# Editing a nanobody against a Salinisphaera ACT domain

Our target is an ACT domain-containing protein from Salinisphaera.

Target sequence: MPMNDSPLHTINCRMQPEPAALERVLQVVRKRGFAIERFGAEHEAGQLRIRLSCSGRRCPHMLRAQLNKLCGMESVCLTPSVATASNERLPGALQVQPAV

Starting nanobody, numbered sequentially along the chain: QVQLQESGGGLVQAGGSLRLSCAASGNIDLVIGMGWYRQAPGKERELVASILILGDTRYADSVKGRFTISRDNAKNTVYLQMNSLKPEDTAVYYCAASAYSYSTPVYWSWDNFDYWGQGTQVTVSS

Backbone model:
Amino acid sequence: MPMNDSPLHTINCRMQPEPAALERVLQVVRKRGFAIERFGAEHEAGQLRIRLSCSGRRCPHMLRAQLNKLCGMESVCLTPSVATASNERLPGALQVQPAV
Amino acid sequence: QVQLQESGGGLVQAGGSLRLSCAASGNIDLVIGMGWYRQAPGKERELVASILILGDTRYADSVKGRFTISRDNAKNTVYLQMNSLKPEDTAVYYCAASAYSYSTPVYWSWDNFDYWGQGTQVTVSS
């Protein structure tokens, strides 16, 4: 039995930078019942850009709506966890195999 | 930019306990995740335990129930309490961390970290 067979979701956020911004994003994800699997975050052009992968059976559109309510949030995009022939350039190389 | 200082390794008899510590310092706004890896002679480096800033943890199957990871966010320090030690736990233990600053991107997953310590030897005699 797989321990974590819940659907995987990828979420891209752009928001105003502040010391706790990333932590608040992670807290909302966790509070809404999703398990955090991986993420990347970086500053670009005065924005904090976050790409995170989380798993869970609850509706991810409700998660996106809650993230949009965070102070300083500018955009939240939800994409499928598996992006065949992906054309998106995202912060970090989250889908690249990890170093062994 | 980030330095990891490990301590607490040493020699212990089988069945004994040991506590490792690792402190992160440098250009850091937030330490997102910390963890411990180990490498025994002739073996691949393996993840032992990871802890996310919010407190979530994961463990390798081989240490579940015996090892406990914890962190003190105010000190950017992670601990590994190792109980019921066995000779097969003998290895160099490495602290790992992913840390965020305005000038430095962070990348984190349960089994992949940005920064690594120098390692501390743990030897379990039978």

Nothing here is measured in a lab: the structures and the effect of every edit are computed predictions.

## Y100N/Y102E

We begin with Y100N/Y102E, and predicted affinity is far lower. In the starting design, both CDR3 tyrosines lie against the target's H43 and hydrogen-bond to it, and Y100 also reaches the target's L48. The mutant cannot be placed reliably on the target, perhaps because two smaller, polar side chains cover this patch poorly.

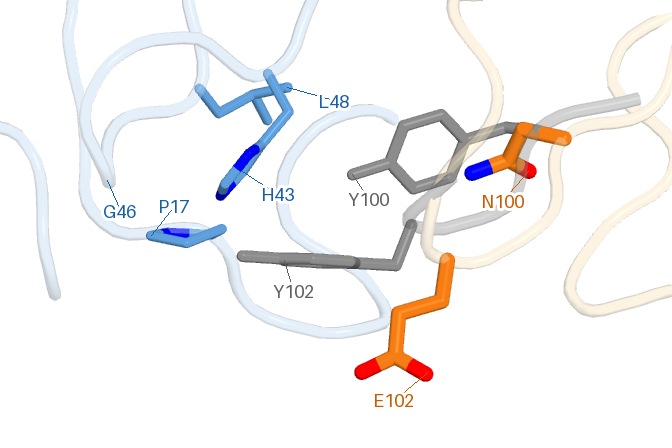
Y100N/Y102E near the target's H43 and L48, with old side chains gray, new ones orange and target residues blue. In every panel, a dashed line is a polar contact in that particular model; only those that persist from model to model count as bonds in the text.

## L52F/I53F

L52F/I53F, in CDR2, gives a better predicted binder. Position 52 keeps the target's I36 and adds F39, while position 53 goes from grazing the target's E23 to resting on E23 and L26. The rings plausibly fill more of the greasy surface between the target's helix and strand.

The binder also shifts: its Y100 takes over the target's L22 from I32, and its L30 takes over E23 from L54. We carry both edits forward as the running best.

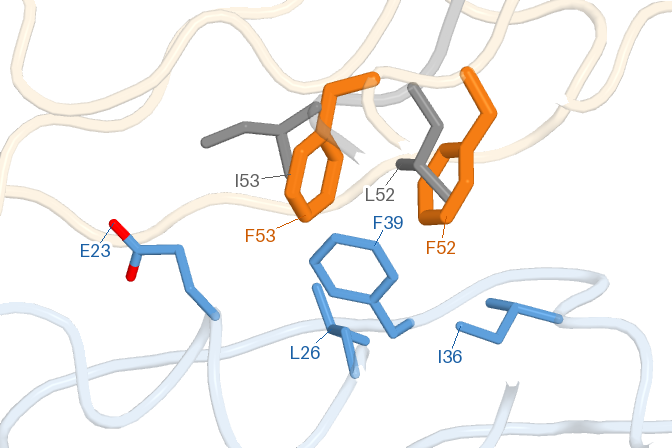
L52F/I53F with the target's E23, L26, I36 and F39.

## Y100R/Y102R

Y100R/Y102R is predicted to be strongly deleterious. The binder's Y100 now covers the target's L22, and Y102 still meets H43. With two arginines, no dependable binding mode emerges. Positive charge may be a poor match here, especially beside a leucine.

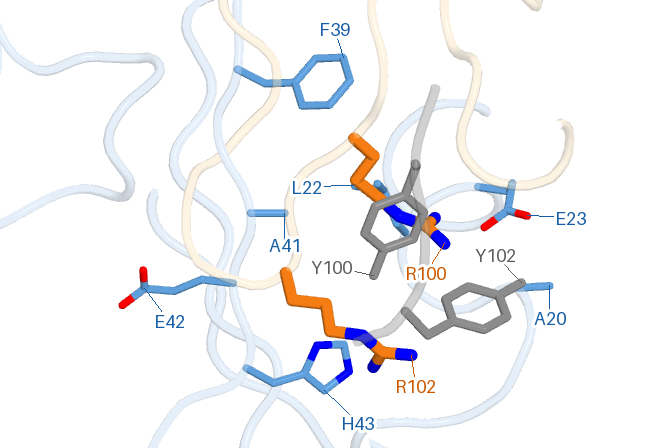
Y100R/Y102R laid onto the earlier pose, near the target's L22 and H43.

## L54P/S109T

L54P/S109T is predicted to be very harmful. The binder's L54 lies across L26, Q27 and R30 of the target helix, with a backbone hydrogen bond to R30, while S109 only brushes the target's E37 and R38. The mutant's placement is uncertain. Proline could distort CDR2 and shrink its helix contact, though the threonine may contribute.

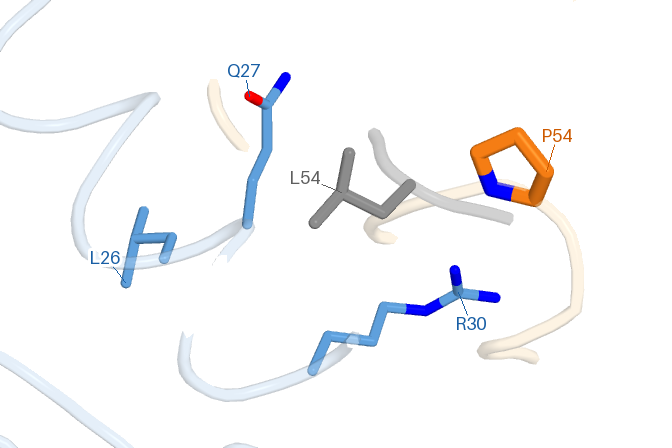
L54P laid onto the earlier pose, beside the target's L26, Q27 and R30.

## Y100V/Y107S

With Y100V/Y107S, predicted affinity is lower. Valine at binder position 100 still reaches the target's L22. Position 107 loses its contact with the target's A93, and the serine merely skims F39 and G40. Removing two rings probably leaves less surface buried.

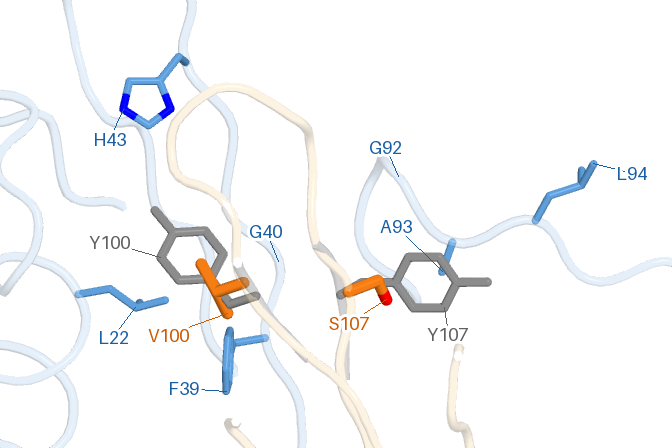
Y100V/Y107S with the target's L22, F39, G40 and A93.

## F53I/W108F

F53I/W108F makes a poorer predicted binder. Back at isoleucine, binder position 53 lets go of the target's E23 and hardly reaches L26. F108 keeps the tryptophan's packing and backbone hydrogen bond with the target's F39. The visible loss is at 53, but the smaller ring at 108 may matter too.

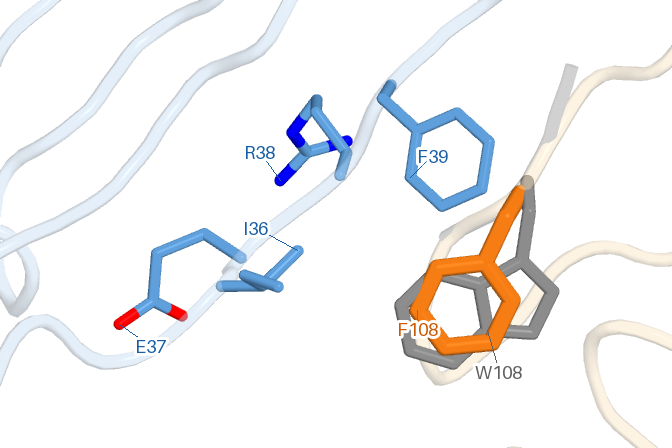
W108F beside the target's I36, E37, R38 and F39.

## P105F/W108T

For P105F/W108T, predicted affinity is much lower. The binder's P105 touches only the target's E42, whereas F105 spreads over G40, A41, E42 and R51. T108 keeps the backbone bond to the target's F39 but no longer packs against it.

The binder moves, and its Y100 leaves the target's L22 for G40 and A41. The binder's R58 loses its salt bridge to E37, and V106 its backbone bond to A41. The new contacts apparently cannot repay these losses.

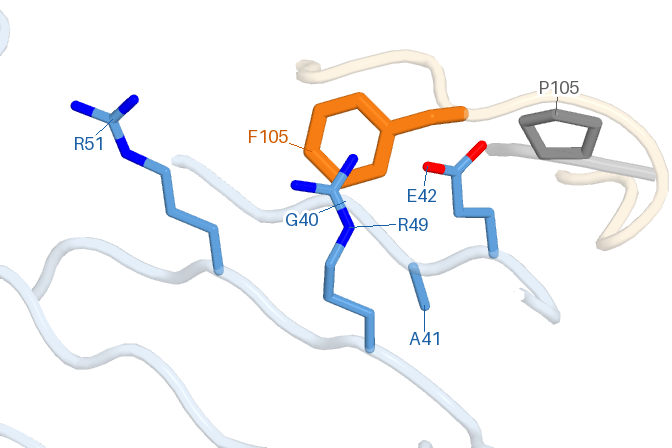
P105F with the target's G40, A41, E42 and R51.

## L30I/L54S

L30I/L54S is predicted to be highly deleterious. The binder's L30, in CDR1, leans on the target's E23, and L54 covers the same helix further along. The model offers no trustworthy complex. Serine, like proline, would remove much of that leucine's nonpolar surface, although neither is tested alone.

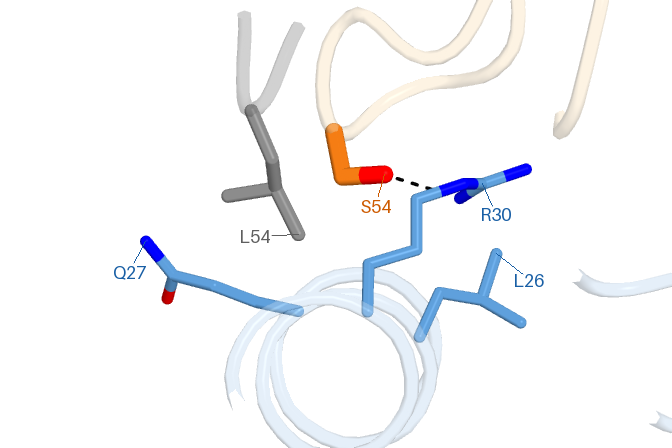
L54S facing the target's L26, Q27 and R30.

## R58A/Y102F

R58A/Y102F is predicted to be neutral. Binder position 58 trades its salt bridge with the target's E37 for contacts with L94 and V96 in the target's tail. F102 retains the packing and backbone bond with the target's H43 and adds P17.

As the pose changes, the binder's L47 and D56 also meet the tail, while F52 leaves the target's F39. Gains and losses may cancel, and we keep the running best.

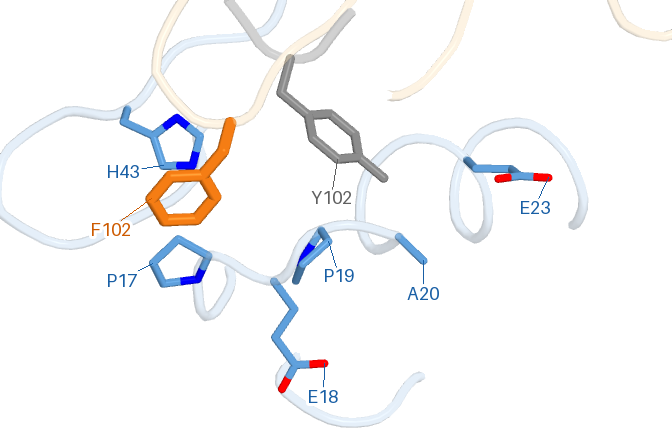
Y102F near the target's P17 and H43.

## Y107Q/W110N

Y107Q/W110N yields a far poorer predicted binder. In the running best, Y107 touches the target's A93, while W110 rests on E37 and hydrogen-bonds to the backbone of I36. The mutant has no convincing pose. Amides can form hydrogen bonds, but probably cannot replace these broad aromatic faces.

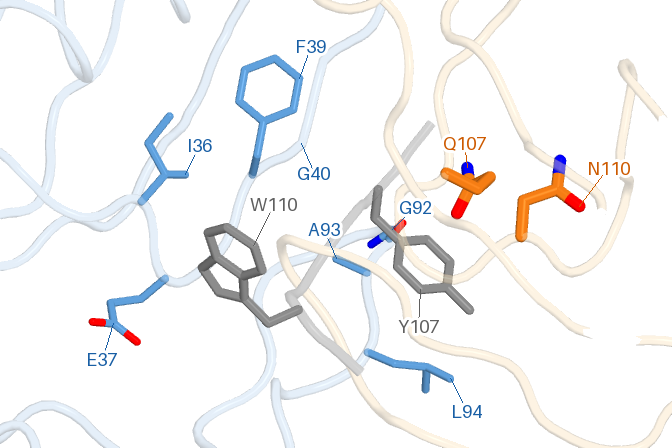
Y107Q/W110N with the target's I36, E37 and A93.

## V106F

V106F is predicted to be beneficial. The binder's valine packs against the target's A41. Phenylalanine keeps the backbone bond to A41 but lays its side chain on the target's F39. The binder resettles, bringing its Y107 onto F39 as its F52 moves off.

This edit comes alone, so it earns the credit, plausibly by gathering aromatic rings around the target's own. It joins the running best.

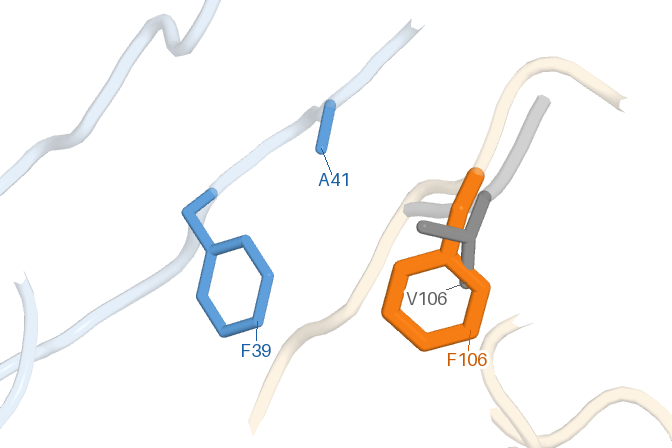
V106F near the target's F39 and A41, with the old binder laid onto the new pose.

## D29E/Y102P

With D29E/Y102P, predicted affinity is higher. Binder position 29 has no lasting target contact with either side chain. Position 102 goes from touching the target's P17 and H43 to H43 alone. The contacts do not explain the gain, though proline might stiffen CDR3 in a useful shape. Both edits enter the running best.

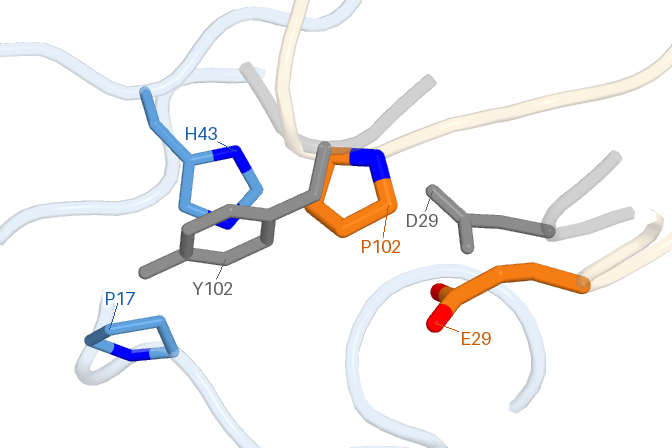
D29E/Y102P, with the target's P17 and H43.

## F53L

F53L is predicted to be harmless. Leucine only grazes the target's E23 and L26, where phenylalanine sits firmly, and a shift takes the binder's P105 off the target's E42. So the ring at 53 seems dispensable in this background, which cautions us against blaming position 53 alone for F53I/W108F. We retain F53.

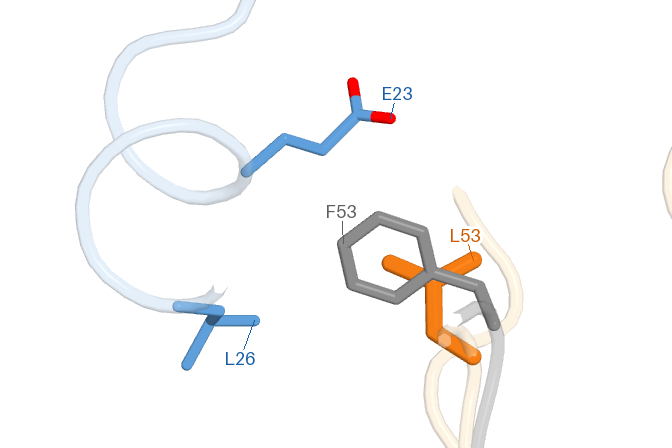
F53L beside the target's E23 and L26.

## Y59Q

Y59Q leaves predicted affinity about the same. Neither side chain at this CDR2 position holds a consistent contact with the target, which fits the outcome. The running best keeps its tyrosine.

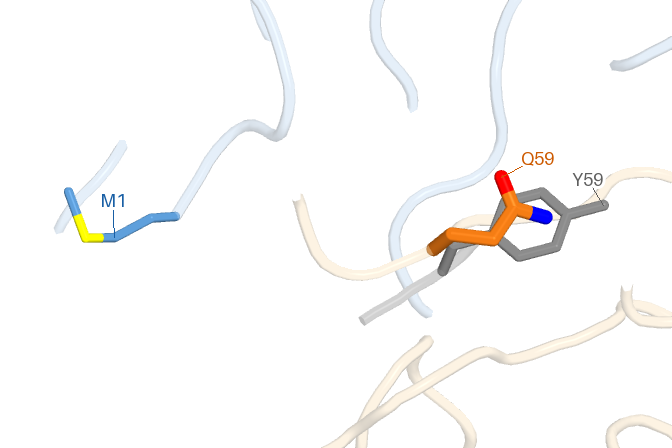
Y59Q with the target's M1.

## S50F/N112S

S50F/N112S is predicted to be severely harmful. Neither S50 in CDR2 nor N112 in CDR3 steadily touches the target, yet the mutant cannot be positioned with confidence. Contacts give us no explanation. A bulky ring at 50 might crowd the binder's own loops, or N112 might help shape CDR3.

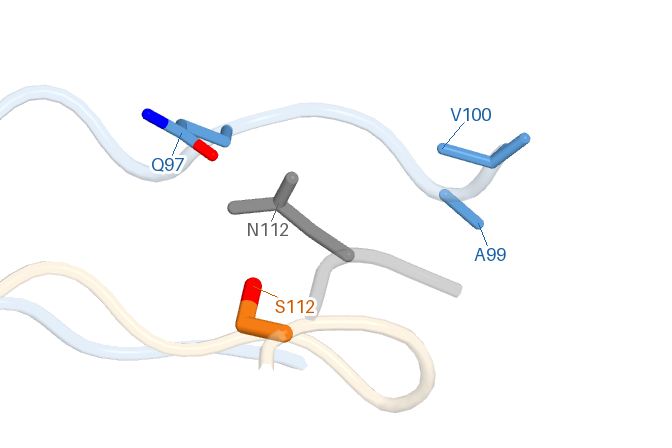
N112S with the target's Q97, A99 and V100.

## T104Y

T104Y is predicted to be neutral. Threonine and tyrosine alike scarcely reach the target's A41, so the extra bulk in CDR3 seems to find nothing to cover. We stay with T104.

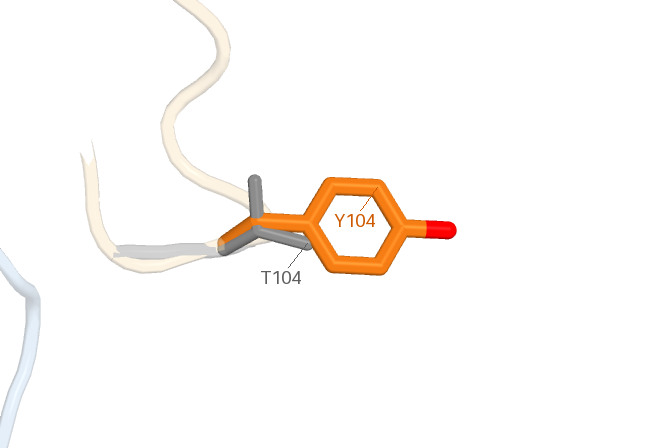
T104Y, with no target residue close enough to be drawn.

## S109V/D114V

Predicted affinity is far lower for S109V/D114V. The binder's S109 sits against the target's R38, while D114 has no regular target contact. The mutant finds no reliable pose. Valine, like the threonine tried earlier, branches close to the backbone and may fit badly at 109, but losing D114 could also unsettle CDR3.

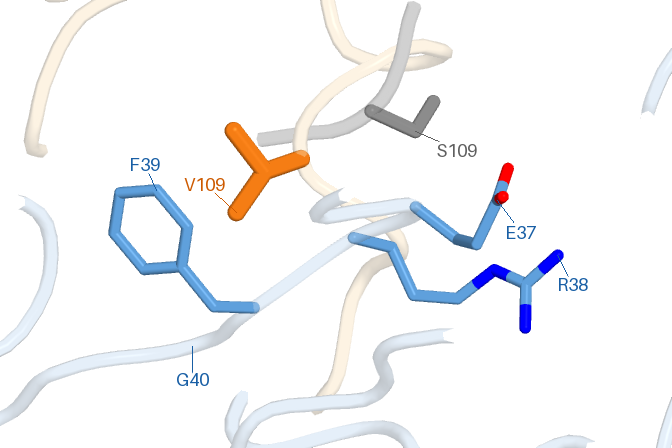
S109V laid onto the earlier pose, beside the target's E37, R38, F39 and G40.

## R58L/W110I

R58L/W110I gives a much poorer predicted binder. The binder shifts, and its L58 loses the salt bridge to the target's E37 with nothing in exchange. I110 hardly touches E37 and lacks tryptophan's hydrogen bond to the target's I36 backbone. Since R58A is tolerated in another mutant, W110 is the likelier cause, though this remains an inference.

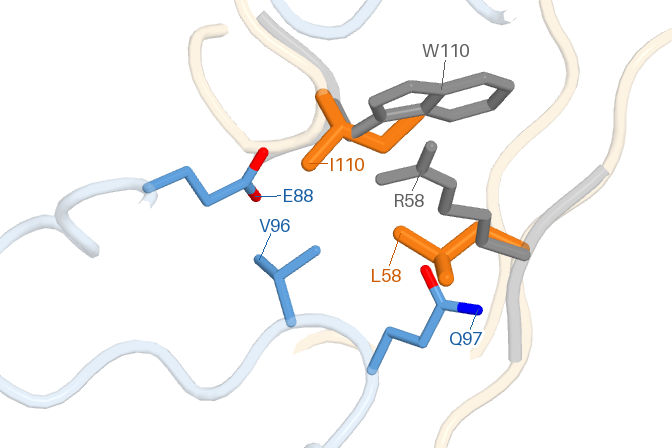
R58L/W110I with the target's E88, V96 and Q97, the old binder laid onto the new pose.

## I32V

I32V makes no real difference to predicted affinity. Valine, one carbon smaller, preserves this CDR1 position's contact with the target's F39. The running best keeps I32.

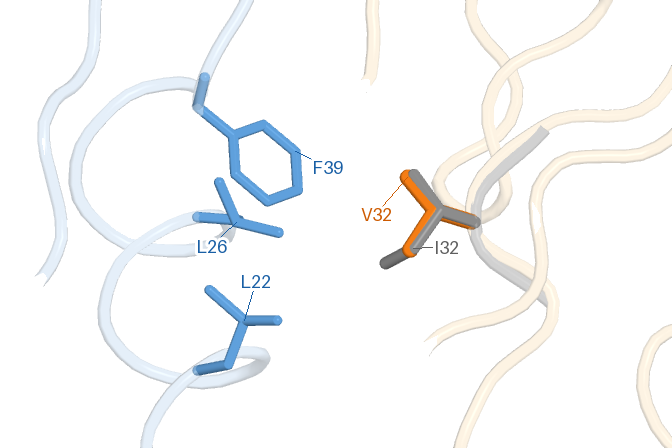
I32V near the target's L22, L26 and F39.

## What this target wants

Our best design overall carries D29E/L52F/I53F/Y102P/V106F. It is a far better predicted binder than the start, with a confidently modelled interface.

Final sequence: QVQLQESGGGLVQAGGSLRLSCAASGNIELVIGMGWYRQAPGKERELVASIFFLGDTRYADSVKGRFTISRDNAKNTVYLQMNSLKPEDTAVYYCAASAYSPSTPFYWSWDNFDYWGQGTQVTVSS

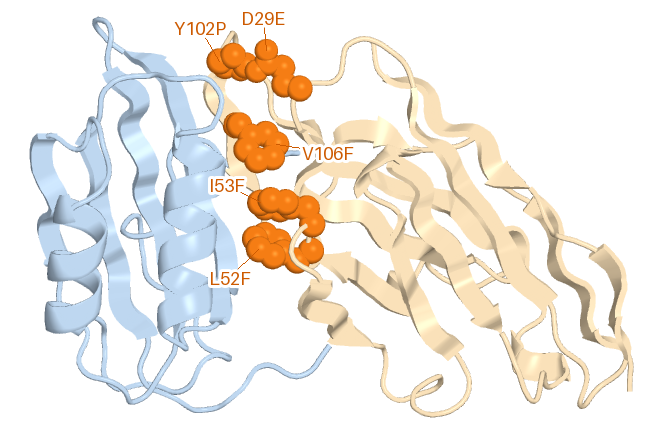
The final complex, with the target pale blue, the binder pale orange and side chains that differ from the start as orange spheres.

The predictions favor a binder that covers the target's helix and neighboring strand together. Along the strand, the binder's F106 and W108 form backbone hydrogen bonds with the target's A41 and F39. Large aromatics at 106, 107 and 108 surround F39, joined by isoleucine or valine at 32. The binder's W110 adds both a broad face and a hydrogen bond to the target's I36 backbone.

On the helix, they favor nonpolar bulk from the binder: phenylalanine at 52, phenylalanine or leucine at 53, leucine at 30 and 54, and tyrosine at 100 over the target's L22. The binder's D56 and R58 pair with the target's R30 and E37, though the R58 bridge appears replaceable. Beside the target's H43, position 102 accepts tyrosine, phenylalanine or proline.

The predictions argue against charged or small polar replacements for the contacting aromatics, proline or serine at 54, and branching at 109. They also urge care at supporting positions such as 50, 112 and 114. These warnings all come from paired edits, so we hold the blame on any single position loosely.